The nanobody covered a surface of Arabidopsis thaliana N-glycosylase/DNA lyase OGG1 made up of an asparagine-rich loop, neighbouring helices bearing lysine and arginine, and further loops of mixed polar and nonpolar character.

Target sequence: MKRPRPTSQPSISSTVKPPLSPPVTPILKQKLHRTGTPKWFPLKLTHTELTLPLTFPTGQTFRWKKTGAIQYSGTIGPHLVSLRQRPGDDAVSYCVHCSTSPKSAELALLDFLNAEISLAELWSDFSKKDPRFGELARHLRGARVLRQDPLECLIQFLCSSNNNIARITKMVDFVSSLGLHLGDIDGFEFHQFPSLDRLSRVSEEEFRKAGFGYRAKYITGTVNALQAKPGGGNEWLLSLRKVELQEAVAALCTLPGVGPKVAACIALFSLDQHSAIPVDTHVWQIATNYLLPDLAGAKLTPKLHGRVAEAFVSKYGEYAGWAQTLLFIAELPAQKTLLQSFSQPINKLDESAEVNETSCDTLKP

Starting nanobody (VHH) sequence: QVQLVESGGGLVQPGGSLRLSCAASGFTFSSYEMTWVRQAPGKGPEWIATINTAGDTMYDDSTEGRFTISRDNAKNTLYLQMTSLKPEDTALYYCARQGMSELGEFGTEDNRGPGTQVTVSS

Modelled complex:
């Protein structure tokens, strides 16, 4: 099998165009190391801290692929990794297919998983504050909030406007293909996410021909706005980890295509804003069922977004976004079917297995 | 109000072809992206293809090359031409209007038709 060493970066960086502005100090390139036979190592995360199907295919990232019956694979910066969780195993295992070093890949993976945050402690606290959360938590353990690169998260969620997960994934695959190819697993190509500079070289027309529709203008407009930021667009995005949530959301909403829901997604999934609440019609229904029953039957308006977010924070505290994420996952069709089976009488009625096949979620076409 | 009605399904042999139609009414059809989704028994919805207002298309990998999405804005009709059908294509096929939310949400309305059944078997 051909495992191409990525040659585009050295060629491109060594050849033709001087930048339009003076370069900042050149970053020393690190070599990528590829393994032909992956070795698997345990993560220090038990199944109650991380469950792969409750974390990756749930709409917080679109760059991770199911690459086996119990395996998911994706990239984190220059590192291509796989995770798997064997039946009966206490901990999730990982392997590194491509990296700058095995140690740096492990550290990046733990950072990406928010591994220093104890889900058990958060869910114990949430369960004391809300018995319904406690019931869900018993059946849906290990639904983590990821800590993604801010630029990567931003571009992914620009693709999300009025869209479904499968189509978003195709768009994100196109964007990913603009970056350095790191390897293939289970028939999927994996790429390091493209740099801001690389994204700036794709025209609106190219995105439109790739099927992005009106989102093409949002992506190119946002890339241009980020390139104009003093000190650089990546640095500007990273700086939002250090400001209050309201300031971060306001800053993000200055970008083309970023409204309150998209800004909250970026804040929650990449900017350490653990109280951010991405409010959509599905989250609205959850809120009116449990937090704001006096608004049941009312329609969600932009003015009510703030009230929903405040209700979640008042109920669950500074990690309210993690609580909301579980409540959202519980409403996905696959999880809804599972949850209804646990509420059946012991003699198990067939009726509950059929009821959730038509459940609505925010990503339906 | 918004109505979508699919037709053209039926029983077909493996390797065969079908053309599905979706008649739209109650909205300005030409202003919306339109999508085909299918759902097999016991499975969740599976996105097949989308066509935007300019006619650009995007397909799921499993159907690309075999299925063709198209639209006729003058007739307010969405089409799915299916060829080289396989037993795993057996499903309820429905069209959906992609929502347009002021909030930039994932899918804003449950605007789908009741579907048309496609059964591929010998």
């Amino acid at each position: 099998m051909k495992r191409p060493r990525p040659t585009s970066q050295p060629s491109i960086s060594s050849t033709v165009k001087p930048p339009l502005s003076p370069p900042v100090t050149p970053i020393l390139k690190q070599k990528l190391h590829r393994t032909g036979t992956p070795k698997w190592f345990p993560l220090k995360l038990t199944h109650t801290e991380l469950t792969l199907p409750l974390t990756f295919p749930t709409g917080q990232t679109f760059r991770w692929k199911k690459t086996g019956a119990i395996q998911y694979s994706g990239t984190i910066g220059p590192h291509l990794v796989s995770l798997r969780q064997r039946p009966g195993d206490d901990a999730v295992s990982y392997c590194v297919h491509c990296s700058t070093s095995p140690k740096s890949a492990e550290l990046a993976l733990l950072d990406f998983l928010n591994a220093e945050i104890s889900l058990a402690e958060l869910w114990s606290d949430f369960s004391k504050k809300d018995p319904r959360f406690g019931e869900l938590a018993r059946h849906l353990r290990g639904a983590r909030v990821l800590r993604q690169d801010p630029l990567e998260c931003l571009i992914q969620f620009l693709c999300s406007s009025n869209n479904n997960i499968a189509r978003i994934t195709k768009m994100v695959d196109f964007v990913s293909s603009l970056g350095l190819h790191l390897g293939d697993i289970d028939g999927f190509e994996f790429h390091q996410f493209p740099s801001l500079d690389r994204l700036s070289r794709v025209s609106e027309e190219e995105f439109r021909k790739a099927g992005f529709g009106y989102r093409a203008k949002y992506i190119t407009g946002t890339v241009n706005a980020l390139q104009a930021k003093p000190g650089g667009g990546n640095e500007w995005l990273l700086s939002l980890r250090k400001v209050e949530l309201q300031e971060a959301v306001a800053a993000l909403c200055t970008l083309p295509g970023v409204g309150p829901k998209v800004a909250a997604c970026i804040a929650l999934f990449s900017l350490d804003q653990h109280s951010a609440i991405p409010v959509d019609t599905h989250v609205w229904q959850i809120a009116t069922n449990y937090l704001l029953p006096d608004l049941a039957g009312a329609k969600l308006t932009p003015k009510l977004h703030g009230r929903v977010a405040e209700a979640f924070v008042s109920k669950y505290g500074e990690y309210a976004g993690w609580a909301q994420t579980l409540l959202f996952i519980a409403e996905l069709p696959a999880q809804k079917t599972l949850l209804q089976s646990f509420s059946q009488p012991i003699n198990k009625l067939d009726e509950s297995a059929e009821v959730n096949e038509t459940s609505c979620d925010t990503l339906k076409p | 109000q918004v109505q979508l009605v699919e037709s053209g399904g039926g029983l077909v042999q493996p390797g065969g072809s079908l053309r599905l139609s979706c008649a739209a009414s109650g909205f300005t059809f030409s202003s919306y992206e339109m999508t085909w989704v299918r759902q097999a028994p016991g499975k969740g919805p599976e996105w097949i293809a989308t066509i935007n207002t300019a006619g650009d298309t995007m397909y799921d990998d499993s159907t690309e090359g075999r299925f063709t999405i198209s639209r006729d804005n003058a007739k307010n009709t969405l089409y799915l031409q299916m060829t080289s059908l396989k037993p795993e294509d057996t499903a309820l096929y429905y069209c959906a209007r992609q929502g347009m939310s002021e909030l930039g949400e994932f899918g804003t309305e449950d605007n789908r038709g009741p579907g048309t059944q496609v059964t591929v078997s010998s």

All structures and binding outcomes described here were computed, and none was measured. Residues are numbered sequentially along each chain, not by an antibody scheme.

In the starting model, binder E33 formed salt bridges with target R167 and R215, and binder D61 and E64 paired with target K170. Binder W47, T50 and M58 packed around the same patch, while CDR3 hydrogen-bonded to target N162 and N163. Each variant was built on the working design, the best one up to that point, and compared with it.

The N52→H/E109→P variant was predicted to bind worse and was dropped. Binder N52, in CDR2, had only grazed target G213, and E109, in CDR3, had no lasting contact. The variant could not be placed reliably on the target, so the contacts did not show which substitution was responsible.

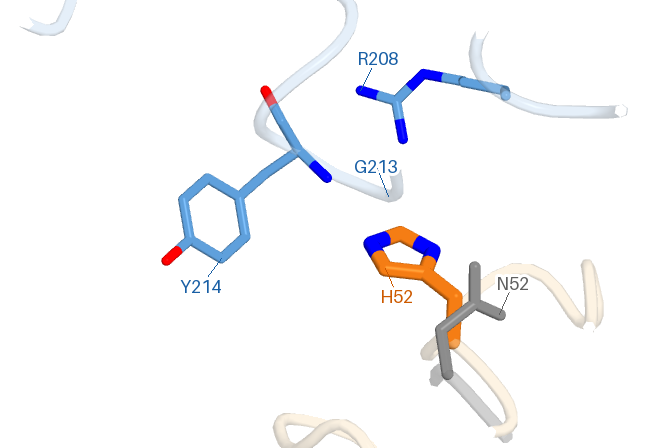
N52→H near target R208, G213 and Y214, with the old side chain in gray, the new one in orange and target residues in blue. Each close-up shows one of several predicted models, with close polar atoms joined by dashes; the discussion ignores those that don't recur across predictions.

The Q98→T variant's modelled grip on the target was far looser than before. Binder Q98, in CDR3, had hydrogen-bonded to the backbone of target N162, and no dependable binding geometry emerged with threonine. The shorter, branched side chain probably could not reach that backbone. Q98 was retained.

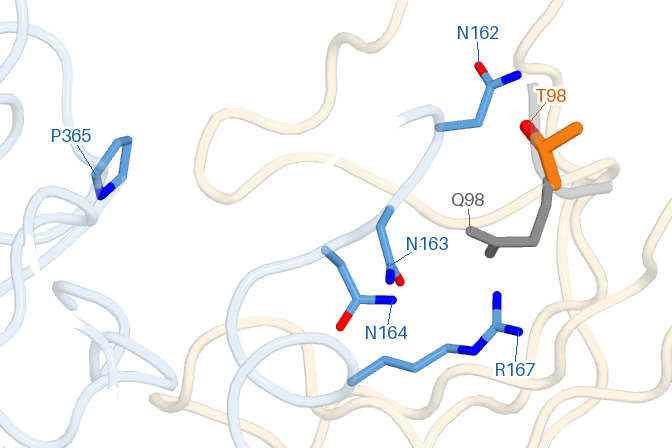
Q98→T beside target N162, N163, N164 and R167.

What N52→T/M100→Q produced was far tighter predicted binding, and this variant became the working design. Where asparagine had merely brushed target G213, binder T52 packed against both G211 and G213. Glycines leave the backbone exposed, which may suit a compact side chain bearing a methyl group. In CDR3, M100 had rested on target Y214, whereas Q100 only skimmed target N162. The binder also shifted, bringing its D56 onto target K209 and taking its L103 off target L300. Neither substitution was tested alone, so the gain belonged to the pair.

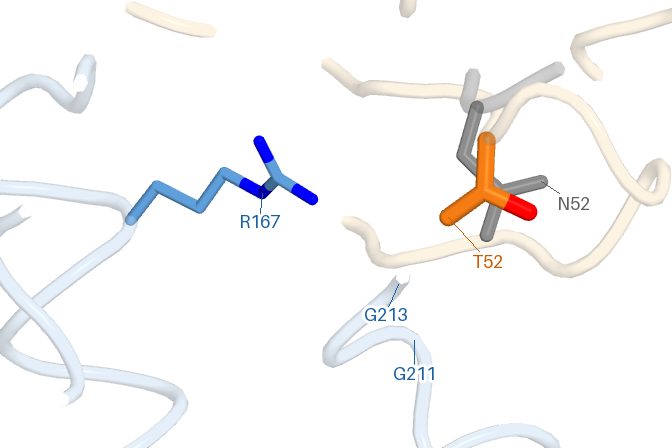
N52→T with target R167, G211 and G213.

The computed interface after M58→E was much less stable, and methionine was kept. Binder M58, in CDR2, had lain against target K170, M171 and G211; the glutamate variant found no well-defined position. Although a lysine was nearby, the site probably favored a flexible nonpolar chain over a carboxylate that would have to shed water.

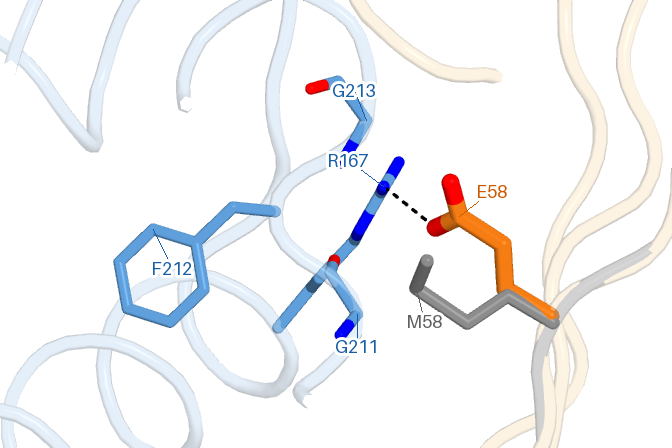
M58→E near target R167, G211, F212 and G213, with the old binder overlaid on the new pose.

With T52→R, the binder appeared in the model to bind far less tightly. The fit of binder T52 against target G211 and G213 gave way to an uncertain placement. Arginine was plausibly too large for such a close approach to the backbone, and it added positive charge beside a basic surface. T52 stayed.

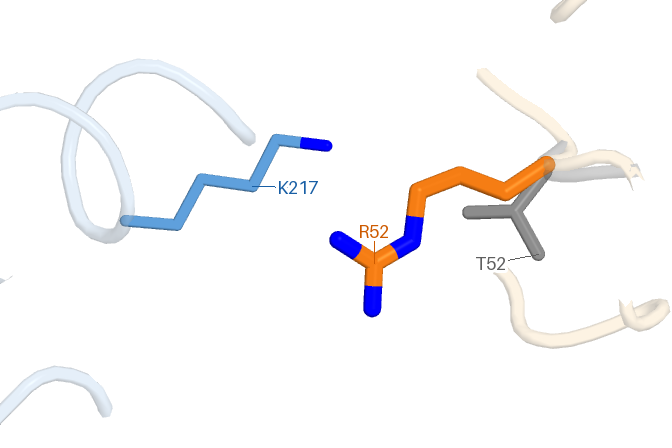
T52→R near target K217, with the old binder overlaid on the new pose.

The D56→K variant was discarded, with far worse predicted binding. Binder D56, in CDR2, had packed against target K209, and the lysine variant gave no trustworthy complex. Reversing the charge next to a target lysine probably turned attraction into repulsion.

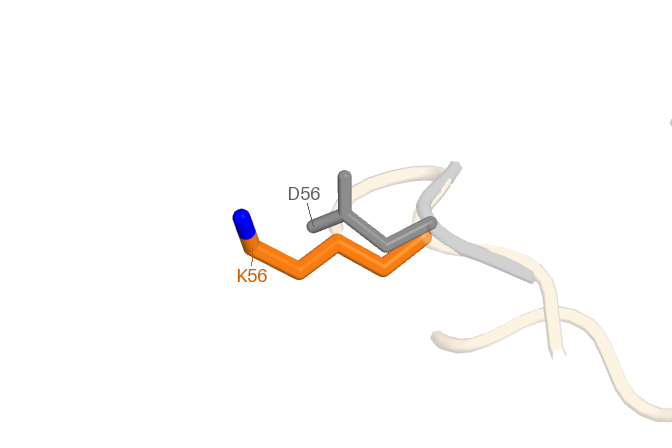
D56→K with the old binder overlaid on the new pose and no target residue close enough to be drawn.

The F106→M/N111→T variant's predicted grip was about as tight as before. In the working design, F106 of CDR3 touched target L300; methionine kept that contact and also reached target K261, V279 and D280. Binder position 111 had no steady partner with either residue. The binder moved, its framework picking up target T358 and P365 while its L103 left target P302. The added contacts brought no net advantage, and neither substitution was carried forward.

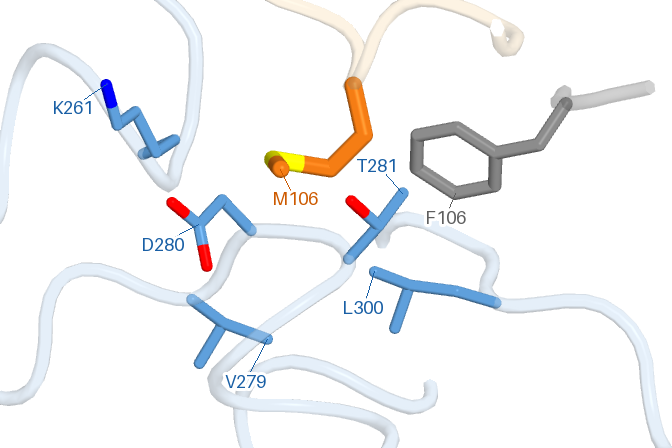
F106→M among target K261, V279, D280 and L300, with the old binder overlaid on the new pose.

The interface after Q100→H/N111→T was predicted to be less stable, so the working design stood. Binder H100, like glutamine, only grazed target N162, and T111 again made no persistent contact. The pose changed, bringing binder framework residues K43, G44 and P45 against target L363 and K364. These contacts did not explain the decline.

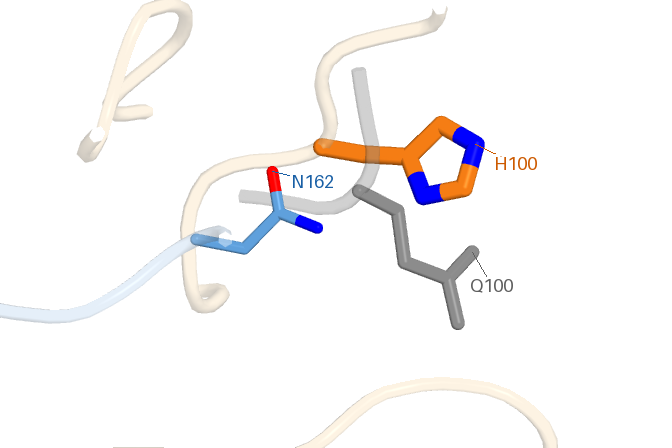
Q100→H beside target N162.

With E109→F/N111→V, the binder was expected to bind more tightly, and both substitutions entered the working design. Binder E109 had lacked a steady partner, whereas F109 packed against target N164 and L363. V111, like the asparagine it replaced, held no stable contact. In the adjusted pose, binder L103 regained target L300, and binder E105 settled against target D280 and T281. Exchanging an unpaired charge for a ring able to cover surface was a plausible source of the gain, although an indirect contribution from V111 could not be excluded.

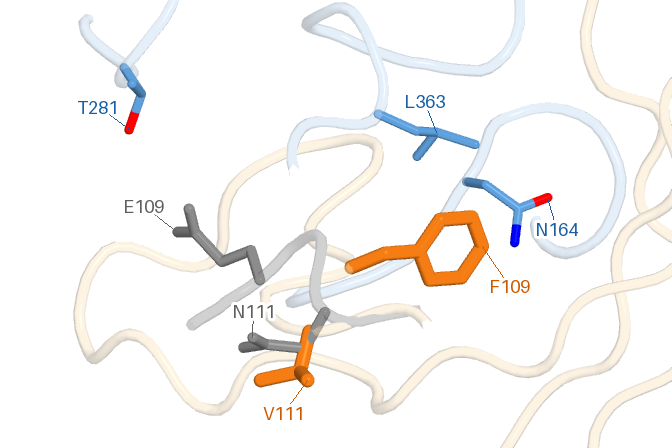
E109→F/N111→V with target N164, T281 and L363.

The E33→W/T50→F/G99→N/E105→Y variant bound far worse in the prediction and was rejected. Binder E33, in CDR1, had supplied the salt bridges to target R167 and R215, with binder T50 also against R167. In CDR3, G99 had lightly touched target N162, while E105 had hydrogen-bonded to target N162 and T281. No reliable arrangement was obtained for the variant. Lost charge pairing and crowding by aromatic rings were both likely, but the effects of the four substitutions could not be separated.

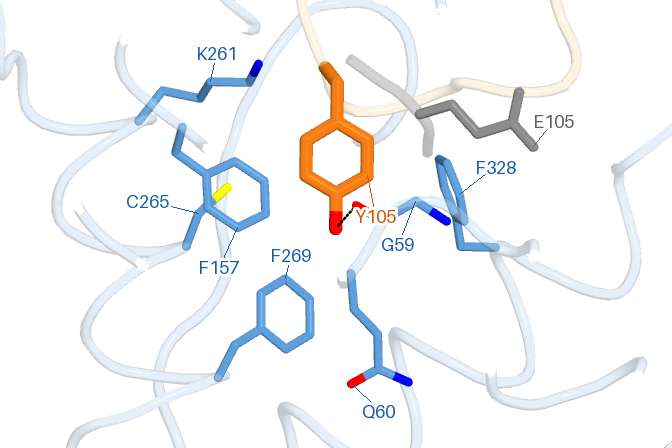
E105→Y with target G59, Q60, F157, K261 and F328, with the old binder overlaid on the new pose.

The G104→N/E105→N/G107→Y variant's computed grip was not appreciably tighter or looser. In CDR3, N104 exchanged glycine's glancing contacts around target S160–N162 for hydrogen bonds to target S343 and Q344. Binder N105 kept the backbone bond to target N162 and added others to S161 and S343, but packed against K261 and V262 instead of D280 and T281. Binder Y107 preserved the backbone bond to target N163 and added packing along that loop and bonds to N164. As the binder shifted, however, its Q98, L103 and F109 lost their respective interactions with target N162, L300 and N164. Gains and losses apparently cancelled, and the working design was unchanged.

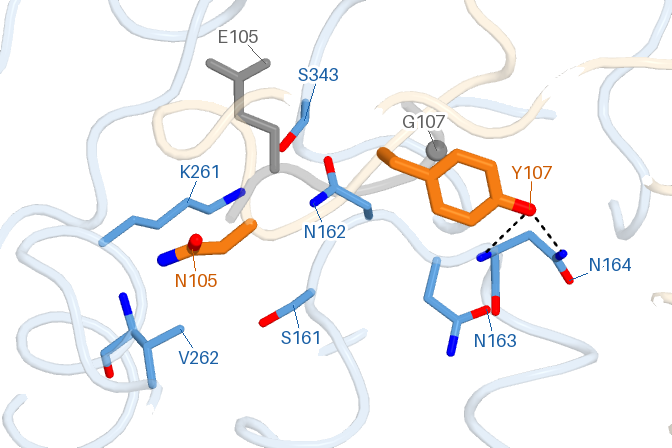
E105→N/G107→Y with target S161–N164, K261, V262 and S343.

L103→F/E105→D/G107→E/T108→P produced tighter predicted binding, and all four CDR3 substitutions were adopted. Binder L103 had packed only against target L300, whereas the larger F103 also covered D280, T301, P302 and H305. Binder D105 kept the bonds to target N162 and T281 and added a backbone bond to N163, despite lying near the like charge of target D280. Binder E107 retained glycine's backbone pairing with target N163, packed against N164 and bonded to I165 and H282. Binder P108 lay against target N162–N164, where threonine had made only faint contact.

Nearby, binder G104 gained backbone bonds to target N162 and K261, and binder F106 traded target F157 and S160 for I165. Proline may have stiffened CDR3 in a shape suited to backbone pairing, although this variant isolated no single substitution.

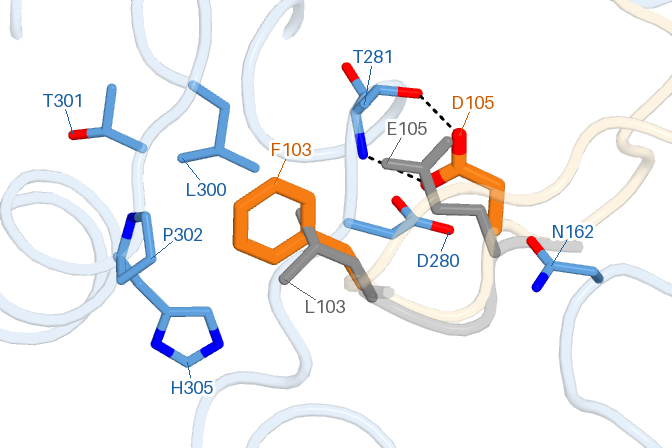
L103→F/E105→D with target N162, D280, T281, L300, P302 and H305.

The modelled interface after T50→E/F103→L was less stable, and neither substitution was kept. Binder E50, in CDR2, maintained threonine's packing against target R167 and added a salt bridge to it. Binder L103 still touched target D280 and L300 but no longer reached T301, P302 or H305. Elsewhere, binder Q98 gained contacts with target N162 and N163, while binder D56 and D105 lost packing against target R208 and T281, respectively. The new salt bridge evidently did not secure a net gain; the smaller side chain at 103, the cost of burying glutamate, or both could have been responsible.

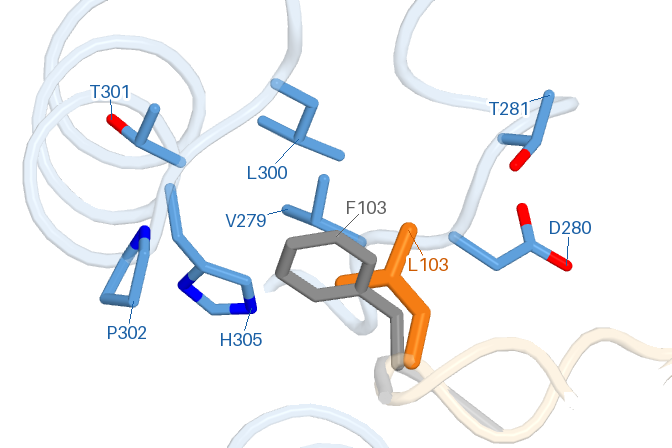
F103→L with target D280, L300, T301, P302 and H305.

With Q100→S/D110→L, the binder was predicted to bind less tightly, and the variant was set aside. In CDR3, S100 brushed target N162, as glutamine had, and also Y214, while position 110 had no consistent contact before or after. The pose shifted, drawing binder K43 near the like-charged target R5 and pulling binder F103 off target L300, T301 and P302. This suggested that residues with little direct contact could still influence how the loop was presented.

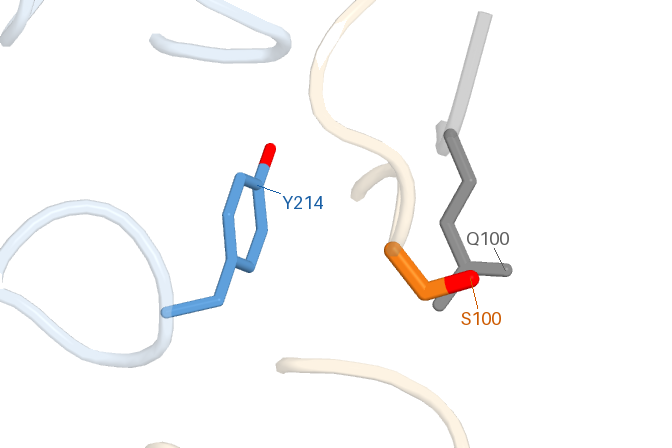
Q100→S near target Y214, with the old binder overlaid on the new pose.

The best design overall carried N52→T/M100→Q/L103→F/E105→D/G107→E/T108→P/E109→F/N111→V. Its predicted binding was far better than that of the starting design, and its interface was modelled with confidence.

Final sequence: QVQLVESGGGLVQPGGSLRLSCAASGFTFSSYEMTWVRQAPGKGPEWIATITTAGDTMYDDSTEGRFTISRDNAKNTLYLQMTSLKPEDTALYYCARQGQSEFGDFEPFDVRGPGTQVTVSS

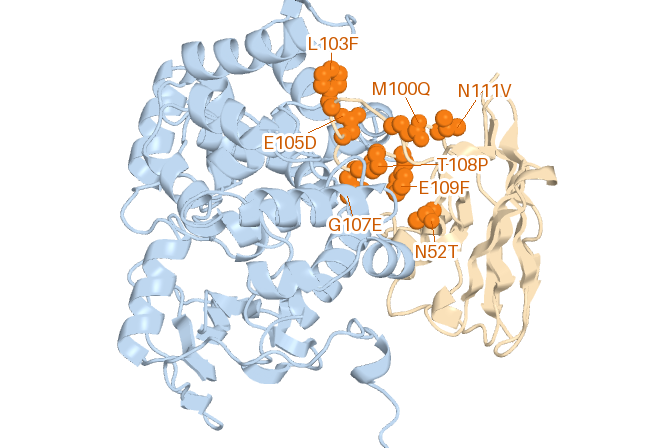
The whole final complex, with the target in pale blue, the binder in pale orange and side chains that differ from the start as orange spheres.

Taken together, the predictions favored a binder that met the basic face of OGG1 with acidic side chains: E33 against target R167 and R215, D56 against target K209, and D61 and E64 against target K170. Among these charges they favored close, uncharged packing, with binder W47 and T50 on target R167, a compact T52 over target G211 and G213, and a nonpolar M58 beside target M171. In CDR3, the preferred arrangement combined the long polar side chain of Q98 with backbone hydrogen bonds from G104, D105 and E107 to target N162 and N163. Rings completed the fit, with binder F103 across target L300–P302 and H305, binder F106 against target F62, I165, I168 and F328, and binder P108 and F109 on target N164.

The predictions disfavored positive charge at binder positions 52 and 56, glutamate at 58, the shorter threonine at 98, and a combined change that put bulky aromatics at 33, 50 and 105. Variants that gained framework contacts with the ends of the target chain showed no predicted benefit.